Scientist: The starting design is a nanobody against bacterial small ribosomal subunit protein bS18.

Target sequence: MNKKSGRDSGLAMPKRRKSDPLVAAKIEFVDYKDVNLLRKFLSESGKILPARITGTSRTNQRMITKAIKRARAIGLLPFSGNS

Starting design: QVQLVETGGGLVQAGGSLRLSCAASGRTISRYVMAWFRQAPGTEREFVALIESSGSTLYADSVKGRFVISRDNDKNMAYLQMNSLKSEDTAIYYCGAMLDDDDDGSSSGYQWKYWGQGTQVTVSS

Predicted starting complex, target first:
């Protein structure tokens, strides 16, 4: 029983019908204090995921990026740390 | 390179007011987020207030309604007006700067890139 192959990680590229996660969740405004939401747009190393990886529209990517930067600035999220 | 110098610290009685200034040089601050942090002995530096290049502000809950951050890009200054001061506001206050709209802040551990030397604020009862 093969439960894990090299391509079953959460980083696999699905078909190109990926939809904007904010639209799917019916989110029009991003609260920079909503850390659980913001973490969905960060890699494990804390870098902001590119829009083509998440399917996020250009407008919503700008909003998410701004919210993440604010959360980092006030200490709610780490800056991209490495490991 | 941006150099930051804080002034305006001192001893003040509880309930009093104090205005801190942060003079920047080297580059105009017009594209920077400016912020104030503070650190009491034996604690980590904590966020106080920030003002984005757009003029939008954020405050720590502990100072909301009492402190006002502002900027004057023409004079290359940021300010922190502190009102209704309490003994727990006693700390060294640091001015910080971070480029607004830079990428994702990809440099690890470099979140606030420029810091001043700090200015002591002491609130006595």
């Amino acid at each position: 029983m093969n439960k894990k192959s090299g391509r079953d990680s959460g980083l696999a590229m699905p078909k190109r019908r990926k939809s904007d996660p904010l639209v799917a969740a019916k989110i029009e405004f991003v609260d920079y204090k909503d850390v659980n939401l913001l973490r969905k747009f960060l890699s494990e190393s804390g870098k902001i995921l590119p829009a083509r990886i998440t399917g996020t529209s250009r407008t919503n990517q700008r909003m998410i990026t701004k919210a993440i930067k604010r959360a980092r600035a006030i200490g709610l999220l780490p800056f991209s740390g490495n490991s | 390179q941006v150099q930051l110098v804080e002034t305006g610290g001192g001893l003040v009685q509880a309930g009093g007011s104090l205005r801190l200034s942060c003079a920047a040089s080297g580059r105009t601050i017009s594209r920077y987020v400016m912020a104030w942090f503070r650190q009491a002995p034996g604690t980590e530096r904590e966020f106080v207030a920030l003002i984005e290049s757009s003029g939008s502000t954020l405050y720590a809950d502990s100072v909301k309604g009492r402190f006002v951050i502002s900027r004057d890009n023409d004079k290359n200054m940021a300010y922190l007006q502190m009102n209704s001061l309490k003994s727990e506001d006693t700390a060294i206050y640091y001015c910080g700067a971070m480029l607004d709209d830079d990428d994702d802040g990809s440099s690890s551990g470099y979140q606030w890139k420029y810091w001043g030397q700090g200015t002591q604020v002491t609130v006595s009862s």

How does it sit?

Colleague: It lies against a helical stretch of the target and neighboring loops. In CDR2, E52 forms a salt bridge with target R70, and L58 rests on target Y32 and R70. Framework F47 covers target I74, while framework K64 sits near a like charge, target K33. In CDR3, M98 and Q111 lean on target F79, D103 makes a backbone hydrogen bond to target K69, and W112 lies against target A73, hydrogen-bonding to its backbone.

Numbering is sequential along each chain, with no antibody scheme. Every structure and verdict on binding here comes from computation, with nothing measured.

Scientist: How does the candidate L58→H/G105→I/S108→N compare with the start?

Colleague: It is far inferior by the score, and has no reliable pose. L58 lay on target Y32 and R70, while in CDR3, G105 had no steady partner and S108 grazed target S80 and G81. Polar histidine may replace leucine poorly, or isoleucine may stiffen the loop, but the effects can't be separated.

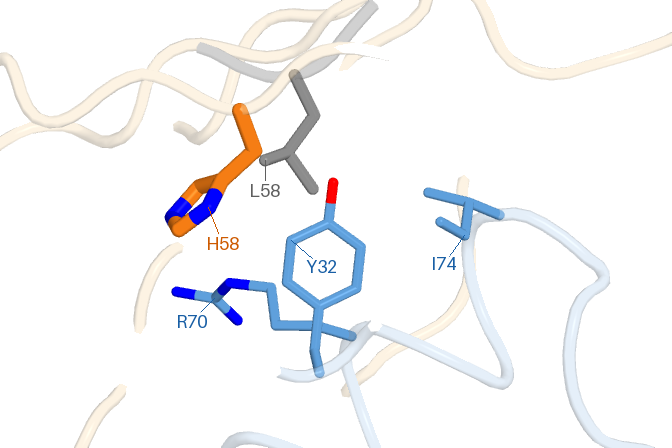
L58→H is shown near target Y32, R70 and I74, with the old side chain gray, the new one orange and target residues blue. The close-ups each come from a single predicted structure, whose polar contacts are dashed; some don't hold up in repeat predictions, and the text doesn't count them.

Scientist: What about L58→F/D101→P/Q111→D?

Colleague: That underperforms badly in silico, with no trustworthy placement. Phenylalanine adds bulk where leucine met target Y32 and R70, proline constrains CDR3 where D101 brushed target K69, and aspartate puts a short, charged group where Q111 lay on target F79. Any of these could be responsible.

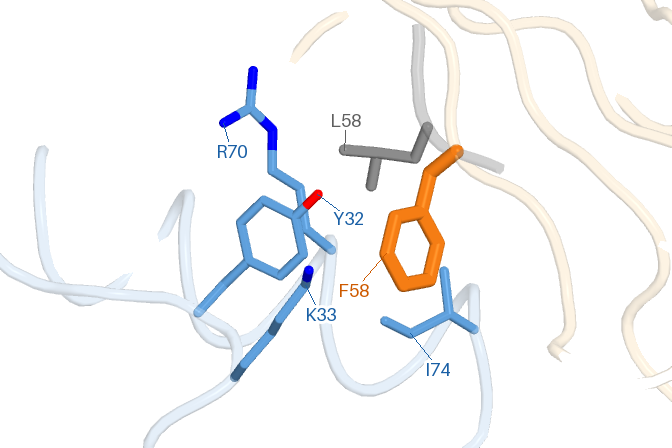
L58→F is shown with target Y32, K33, R70 and I74.

Scientist: And D104→Q/G109→T, both in CDR3?

Colleague: The calculation disfavors the pair, and the pose becomes uncertain. D104 only skimmed target I48 and K69, and G109 had no lasting contact, so the contacts explain little. Losing an acid near a basic surface, or a flexible glycine, might matter.

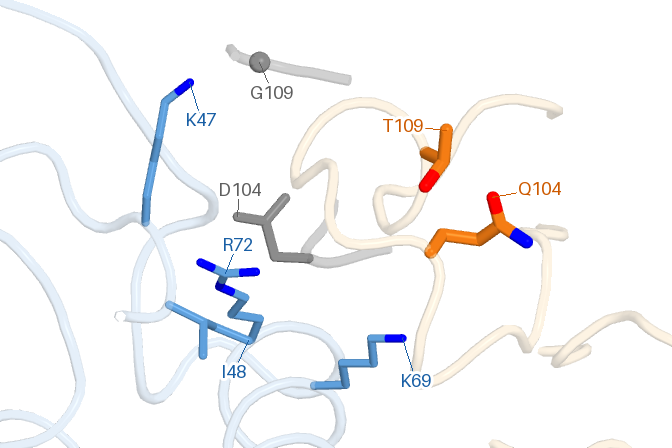
D104→Q/G109→T is laid onto the earlier pose, near target K47, I48, K69 and R72.

Scientist: How does D103→Y/Q111→L fare?

Colleague: It is predicted to be strongly deleterious, with no dependable pose. D103 made a backbone hydrogen bond to target K69, and Q111 touched target F79. Leucine looks reasonable beside an aromatic ring, but it arrives with a bulky tyrosine, so neither can be judged alone.

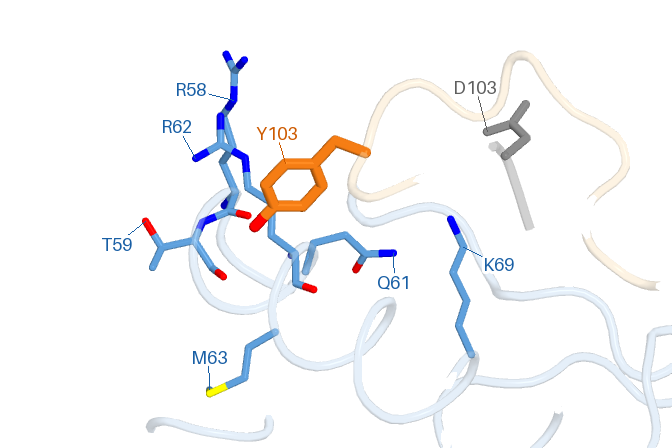
D103→Y is laid onto the earlier pose, near target R58, T59, Q61, R62, M63 and K69.

Scientist: What happens with S56→R/D103→N/S107→R?

Colleague: This candidate is inferior by the score and can't be placed with confidence. S56 in CDR2 grazed target R70, S107 in CDR3 grazed target S80, and D103 bonded to target K69. Adding two arginines and removing an acid plausibly brings repulsion from this basic surface.

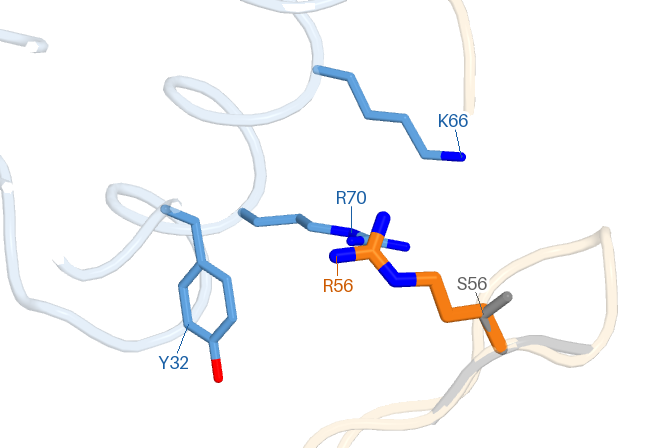
S56→R is laid onto the earlier pose, near target Y32, K66 and R70.

Scientist: What does T28→S/Q111→R do?

Colleague: It outperforms the start in silico and becomes the working design. Position 28 in CDR1 has no steady contact before or after. R111 lies on target F79 as glutamine did, and its flat, charged tip can suit an aromatic ring. That is a possible reason, though the contacts show no clear gain and neither substitution is isolated.

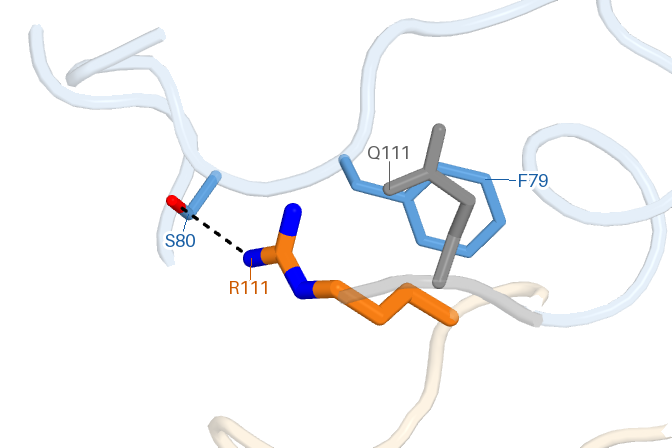
Q111→R is shown with target F79 and S80.

Scientist: On that background, what about V33→F/S106→N?

Colleague: The calculation favors it, so both substitutions join the working design. S106 in CDR3 had no steady partner, whereas N106 nestles against target K47 and I48 and hydrogen-bonds to the I48 backbone, a natural role for an amide. Binder Y110 also gains a hydrogen bond to the backbone of target K69 and contact with target F79. Position 33 in CDR1 has no steady contact either way, though the larger ring could help indirectly.

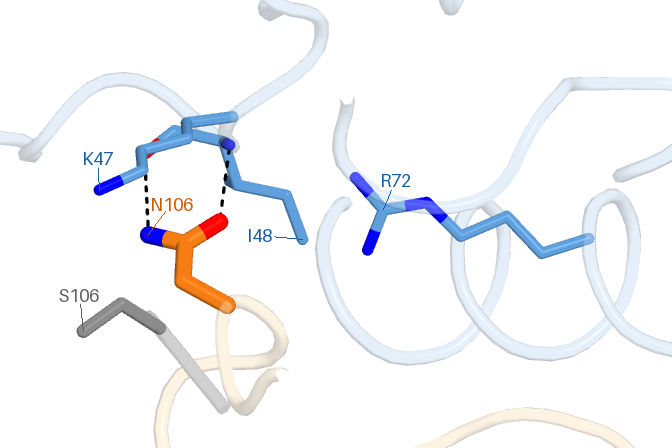
S106→N is shown with target K47, I48 and R72.

Scientist: How about L50→F/E52→R/D104→G?

Colleague: It underperforms the working design by a wide margin and has no credible pose. E52 formed the salt bridge with target R70, so arginine there would turn attraction into repulsion. That is my main suspect, but phenylalanine also enlarges CDR2's L50, which grazed target A73 and I74, and glycine removes an acid that brushed target I48 and T65.

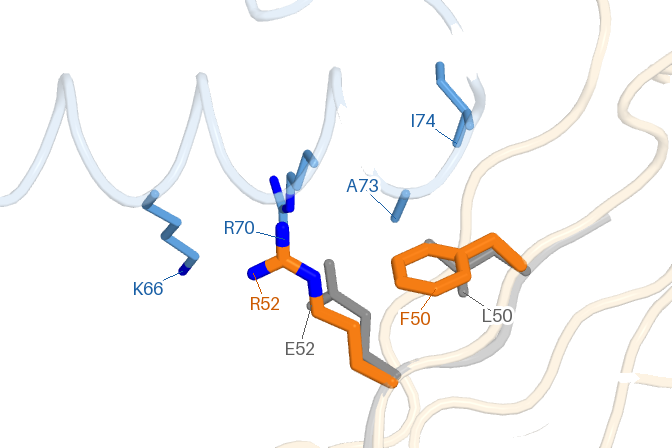
E52→R and L50→F are laid onto the earlier pose, near target K66, R70, A73 and I74.

Scientist: And L50→M/G105→L/N106→Q?

Colleague: The prediction is strongly deleterious, with the placement unresolved. L50 only skimmed target A73 and I74, but G105 made a backbone hydrogen bond to target R72, and N106 engaged target K47 and I48. Leucine may restrict the turn, and glutamine may overshoot asparagine's hydrogen bond, although methionine can't be cleared either.

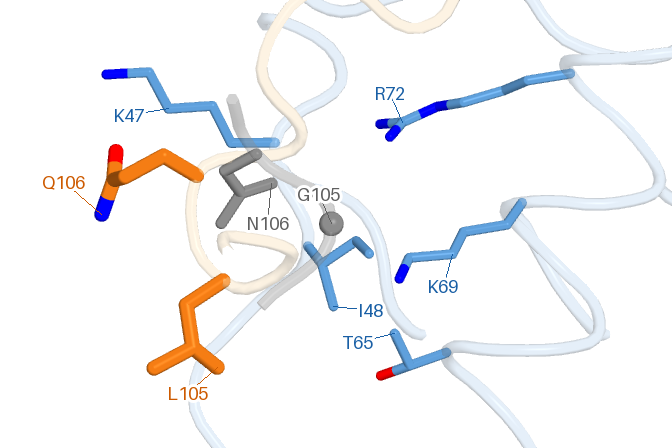
N106→Q and G105→L are shown with target K47, I48, T65, K69 and R72.

Scientist: Where does L58→V/D103→L/Y110→F land?

Colleague: It is superior by the score, and all three carry forward. V58 keeps leucine's contacts with target Y32 and R70 and adds target I74. F110 gives up tyrosine's hydrogen bond to the backbone of target K69 but still lies against target K69 and F79. Position 103, which brushed target T65 and K69, now brushes only T65.

Binder F33 and L50 also settle onto target A73, and L50 onto target I74. I infer a closer nonpolar fit, without crediting any single substitution.

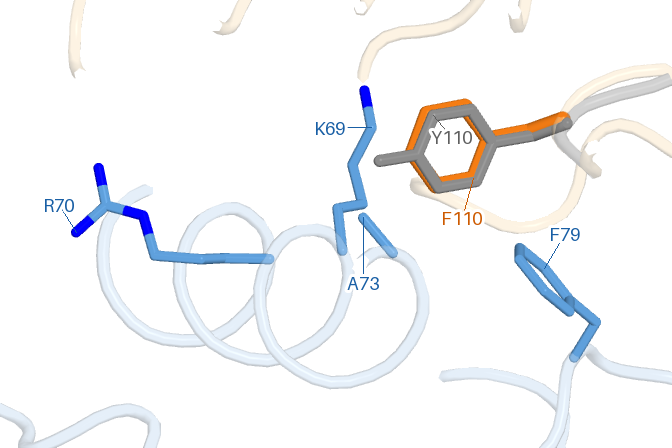
Y110→F is shown with target K69, R70, A73 and F79.

Scientist: What comes of E52→D/L103→D/F110→Y?

Colleague: It is heavily disfavored by the calculation, despite new polar contacts. D52 keeps the salt bridge to target R70 and adds one to target K66, and D103 makes a backbone hydrogen bond to target K69. However, Y110 retains target K69 without F79, binder F33 moves from target A73 to K69, and binder L50 loses target A73 and I74. The nonpolar fit seems to be worth more than the added bonds.

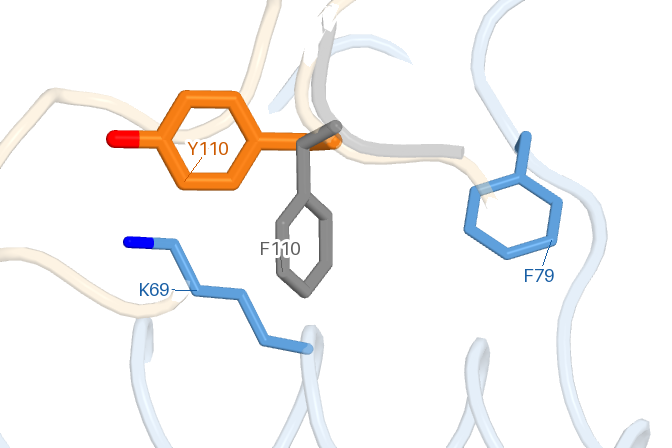
F110→Y is shown with target K69 and F79.

Scientist: What is the verdict on R31→N/K113→R?

Colleague: It is predicted to be neutral, so the working design stays. Neither position 31 in CDR1 nor 113 in CDR3 holds a steady target contact before or after, which fits the lack of effect.

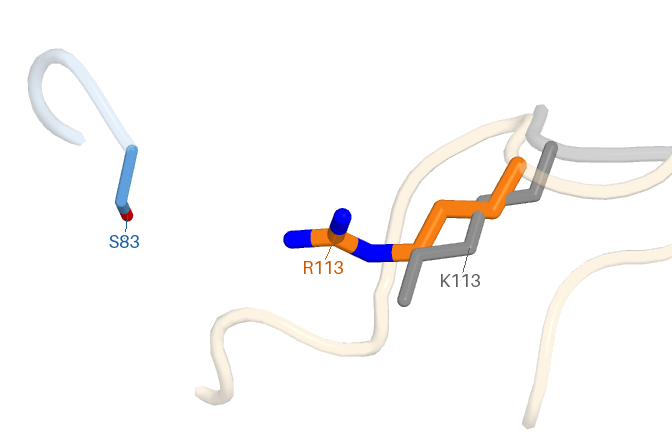
K113→R is shown with target S83.

Scientist: How does V58→G/D100→Y/G105→Y do?

Colleague: It is much inferior by the score, and no convincing pose emerges. Glycine removes the side chain touching target Y32, R70 and I74. Y100 can't reproduce D100's salt bridge from CDR3 to target K69, and Y105 adds bulk where glycine's backbone bonded to target R72. Each could plausibly hurt.

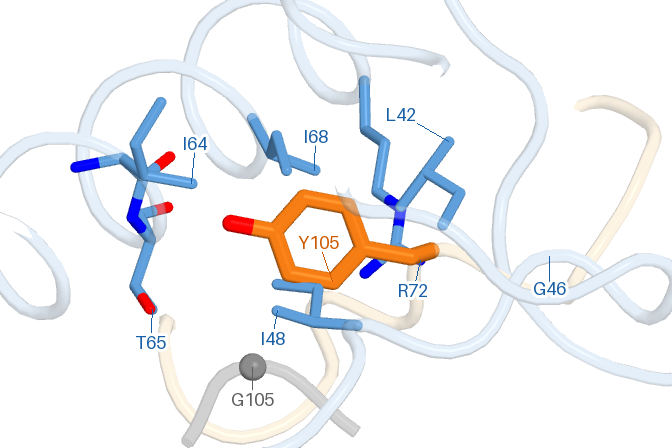
G105→Y is laid onto the earlier pose, near target L42, G46, I48, I64, T65, I68 and R72.

Scientist: And R31→N/L103→N?

Colleague: In silico it is level with the working design and isn't adopted. Position 31 still has no steady partner, and N103 grazes target T65 just as leucine did. A nonpolar side chain therefore seems unnecessary at 103.

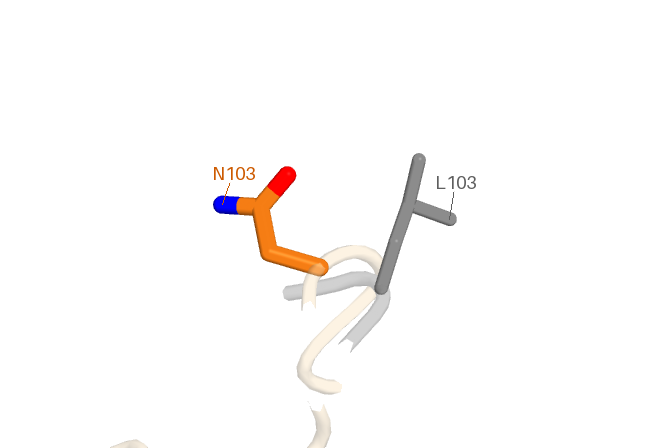
L103→N is shown, with no target residue close enough to draw.

Scientist: What about V58→I/G105→N/F110→A?

Colleague: This candidate underperforms in silico. I58 keeps valine's partners. N105 preserves the backbone bond to target R72, adds contact with target T65 and K69, and hydrogen-bonds to K69. Binder D102 gains a salt bridge to target K69, and binder E52 presses against target R70.

But A110 only grazes target F79, where phenylalanine covered both it and target K69, and binder L50 loses target I74. Losing the ring probably outweighs the gains, though it isn't isolated.

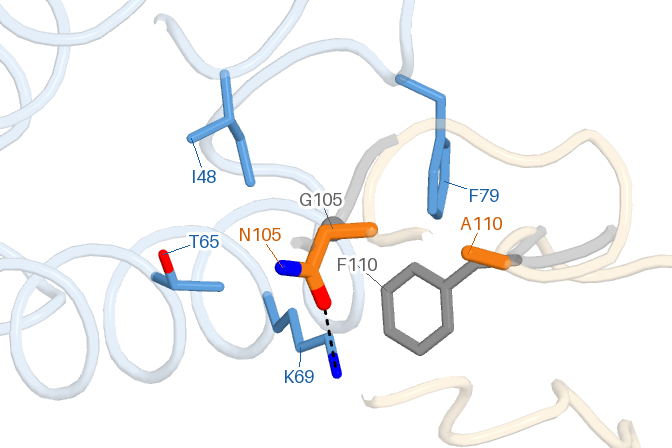
G105→N and F110→A are shown with target I48, T65, K69 and F79.

Scientist: How does R31→N/D102→K/L103→N compare?

Colleague: It is predicted to be beneficial and becomes the working design. Since R31→N/L103→N was neutral, D102→K makes the difference, at least alongside those two. D102's backbone hydrogen bond to target K69 disappears, none of the three new residues holds a steady contact, and binder F110 gains target R72. The contacts don't readily explain why lysine helps; perhaps CDR3 settles differently around F110.

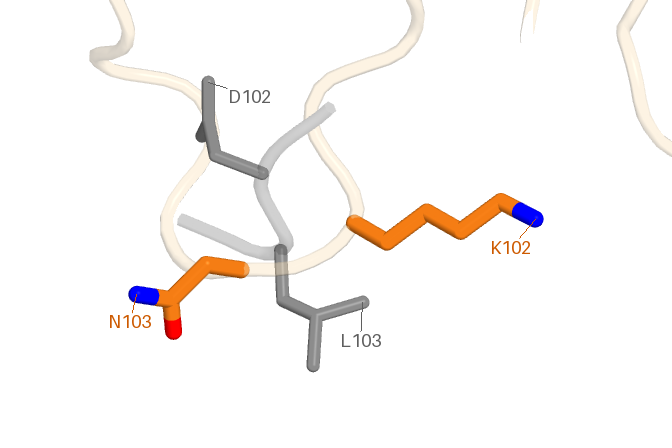
D102→K and L103→N are shown, with no target residue close enough to draw.

Scientist: What does S56→W/N106→M give?

Colleague: The calculation strongly disfavors it. W56 lies on target Y32 and R70, where serine only brushed R70, and binder E52 gains packing against R70. But M106 loses asparagine's hold on target K47 and I48, including a hydrogen bond that methionine's side chain can't donate. Binder G105 also loses target R72, F33 loses target A73, and V58 loses target I74. Either substitution could have shifted the binder.

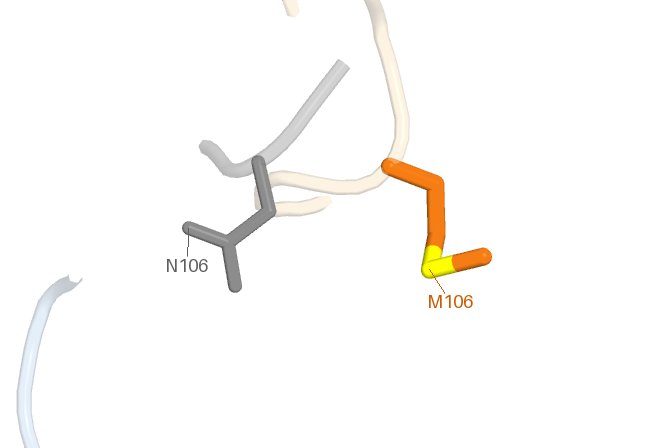
N106→M is shown with the old binder laid onto the new pose, and no target residue close enough to draw.

Scientist: And F33→E/D100→T/F110→M?

Colleague: It is predicted to be severely deleterious, leaving no reliable pose. Glutamate puts a charge where binder F33 met target A73, threonine can't keep D100's salt bridge to target K69, and methionine replaces the ring spanning target K69, R72 and F79. The blame may be shared.

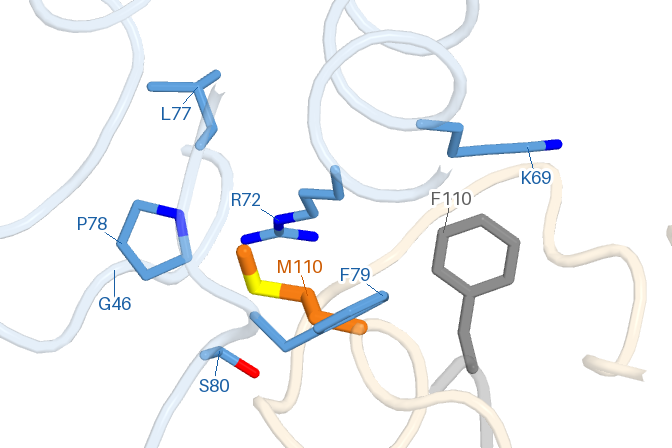
F110→M is laid onto the earlier pose, near target G46, K69, R72, L77, P78, F79 and S80.

Scientist: Which design is best overall?

Colleague: The one carrying T28→S/R31→N/V33→F/L58→V/D102→K/D103→N/S106→N/Y110→F/Q111→R relative to the start. It is far superior by the score, with a confidently predicted interface.

Final design: QVQLVETGGGLVQAGGSLRLSCAASGRSISNYFMAWFRQAPGTEREFVALIESSGSTVYADSVKGRFVISRDNDKNMAYLQMNSLKSEDTAIYYCGAMLDDKNDGNSSGFRWKYWGQGTQVTVSS

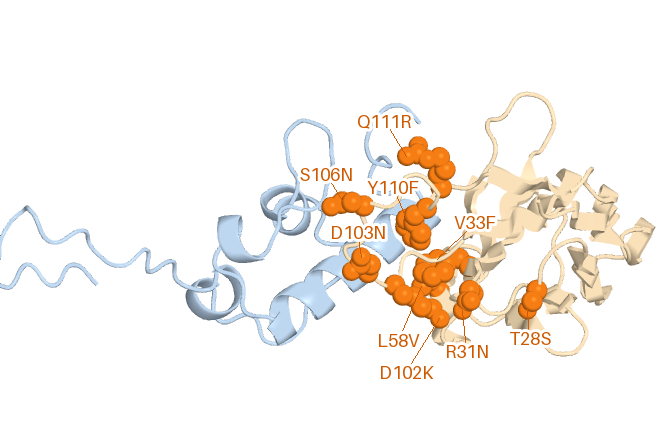
The final complex is shown with the target pale blue, the binder pale orange and side chains that differ from the start as orange spheres.

Scientist: So what does this target want from a binder?

Colleague: The predictions favor nonpolar coverage of target A73, I74 and F79. Binder F33, F47, L50, M98 and W112 supply it, along with compact V58 and an aromatic F110 that also reaches target K69 and R72. Around that core, they favor acids at particular sites: binder E52, D100 and framework D61 pair with target R70, K69 and K33, respectively.

They also favor hydrogen bonds to the target's backbone, from binder N106 to I48, W112 to A73, and R111 to S80 and N82, with R111 resting on target F79. Binder G105 and D101 use their own backbones to bond to target R72 and K69.

Since substitutions came in groups, the cautions are tentative: avoid reversing the charge at binder 52, adding bulk at 105, lengthening 106 or removing the ring at 110. Above all, the predictions favor keeping the nonpolar fit over trading it for extra salt bridges.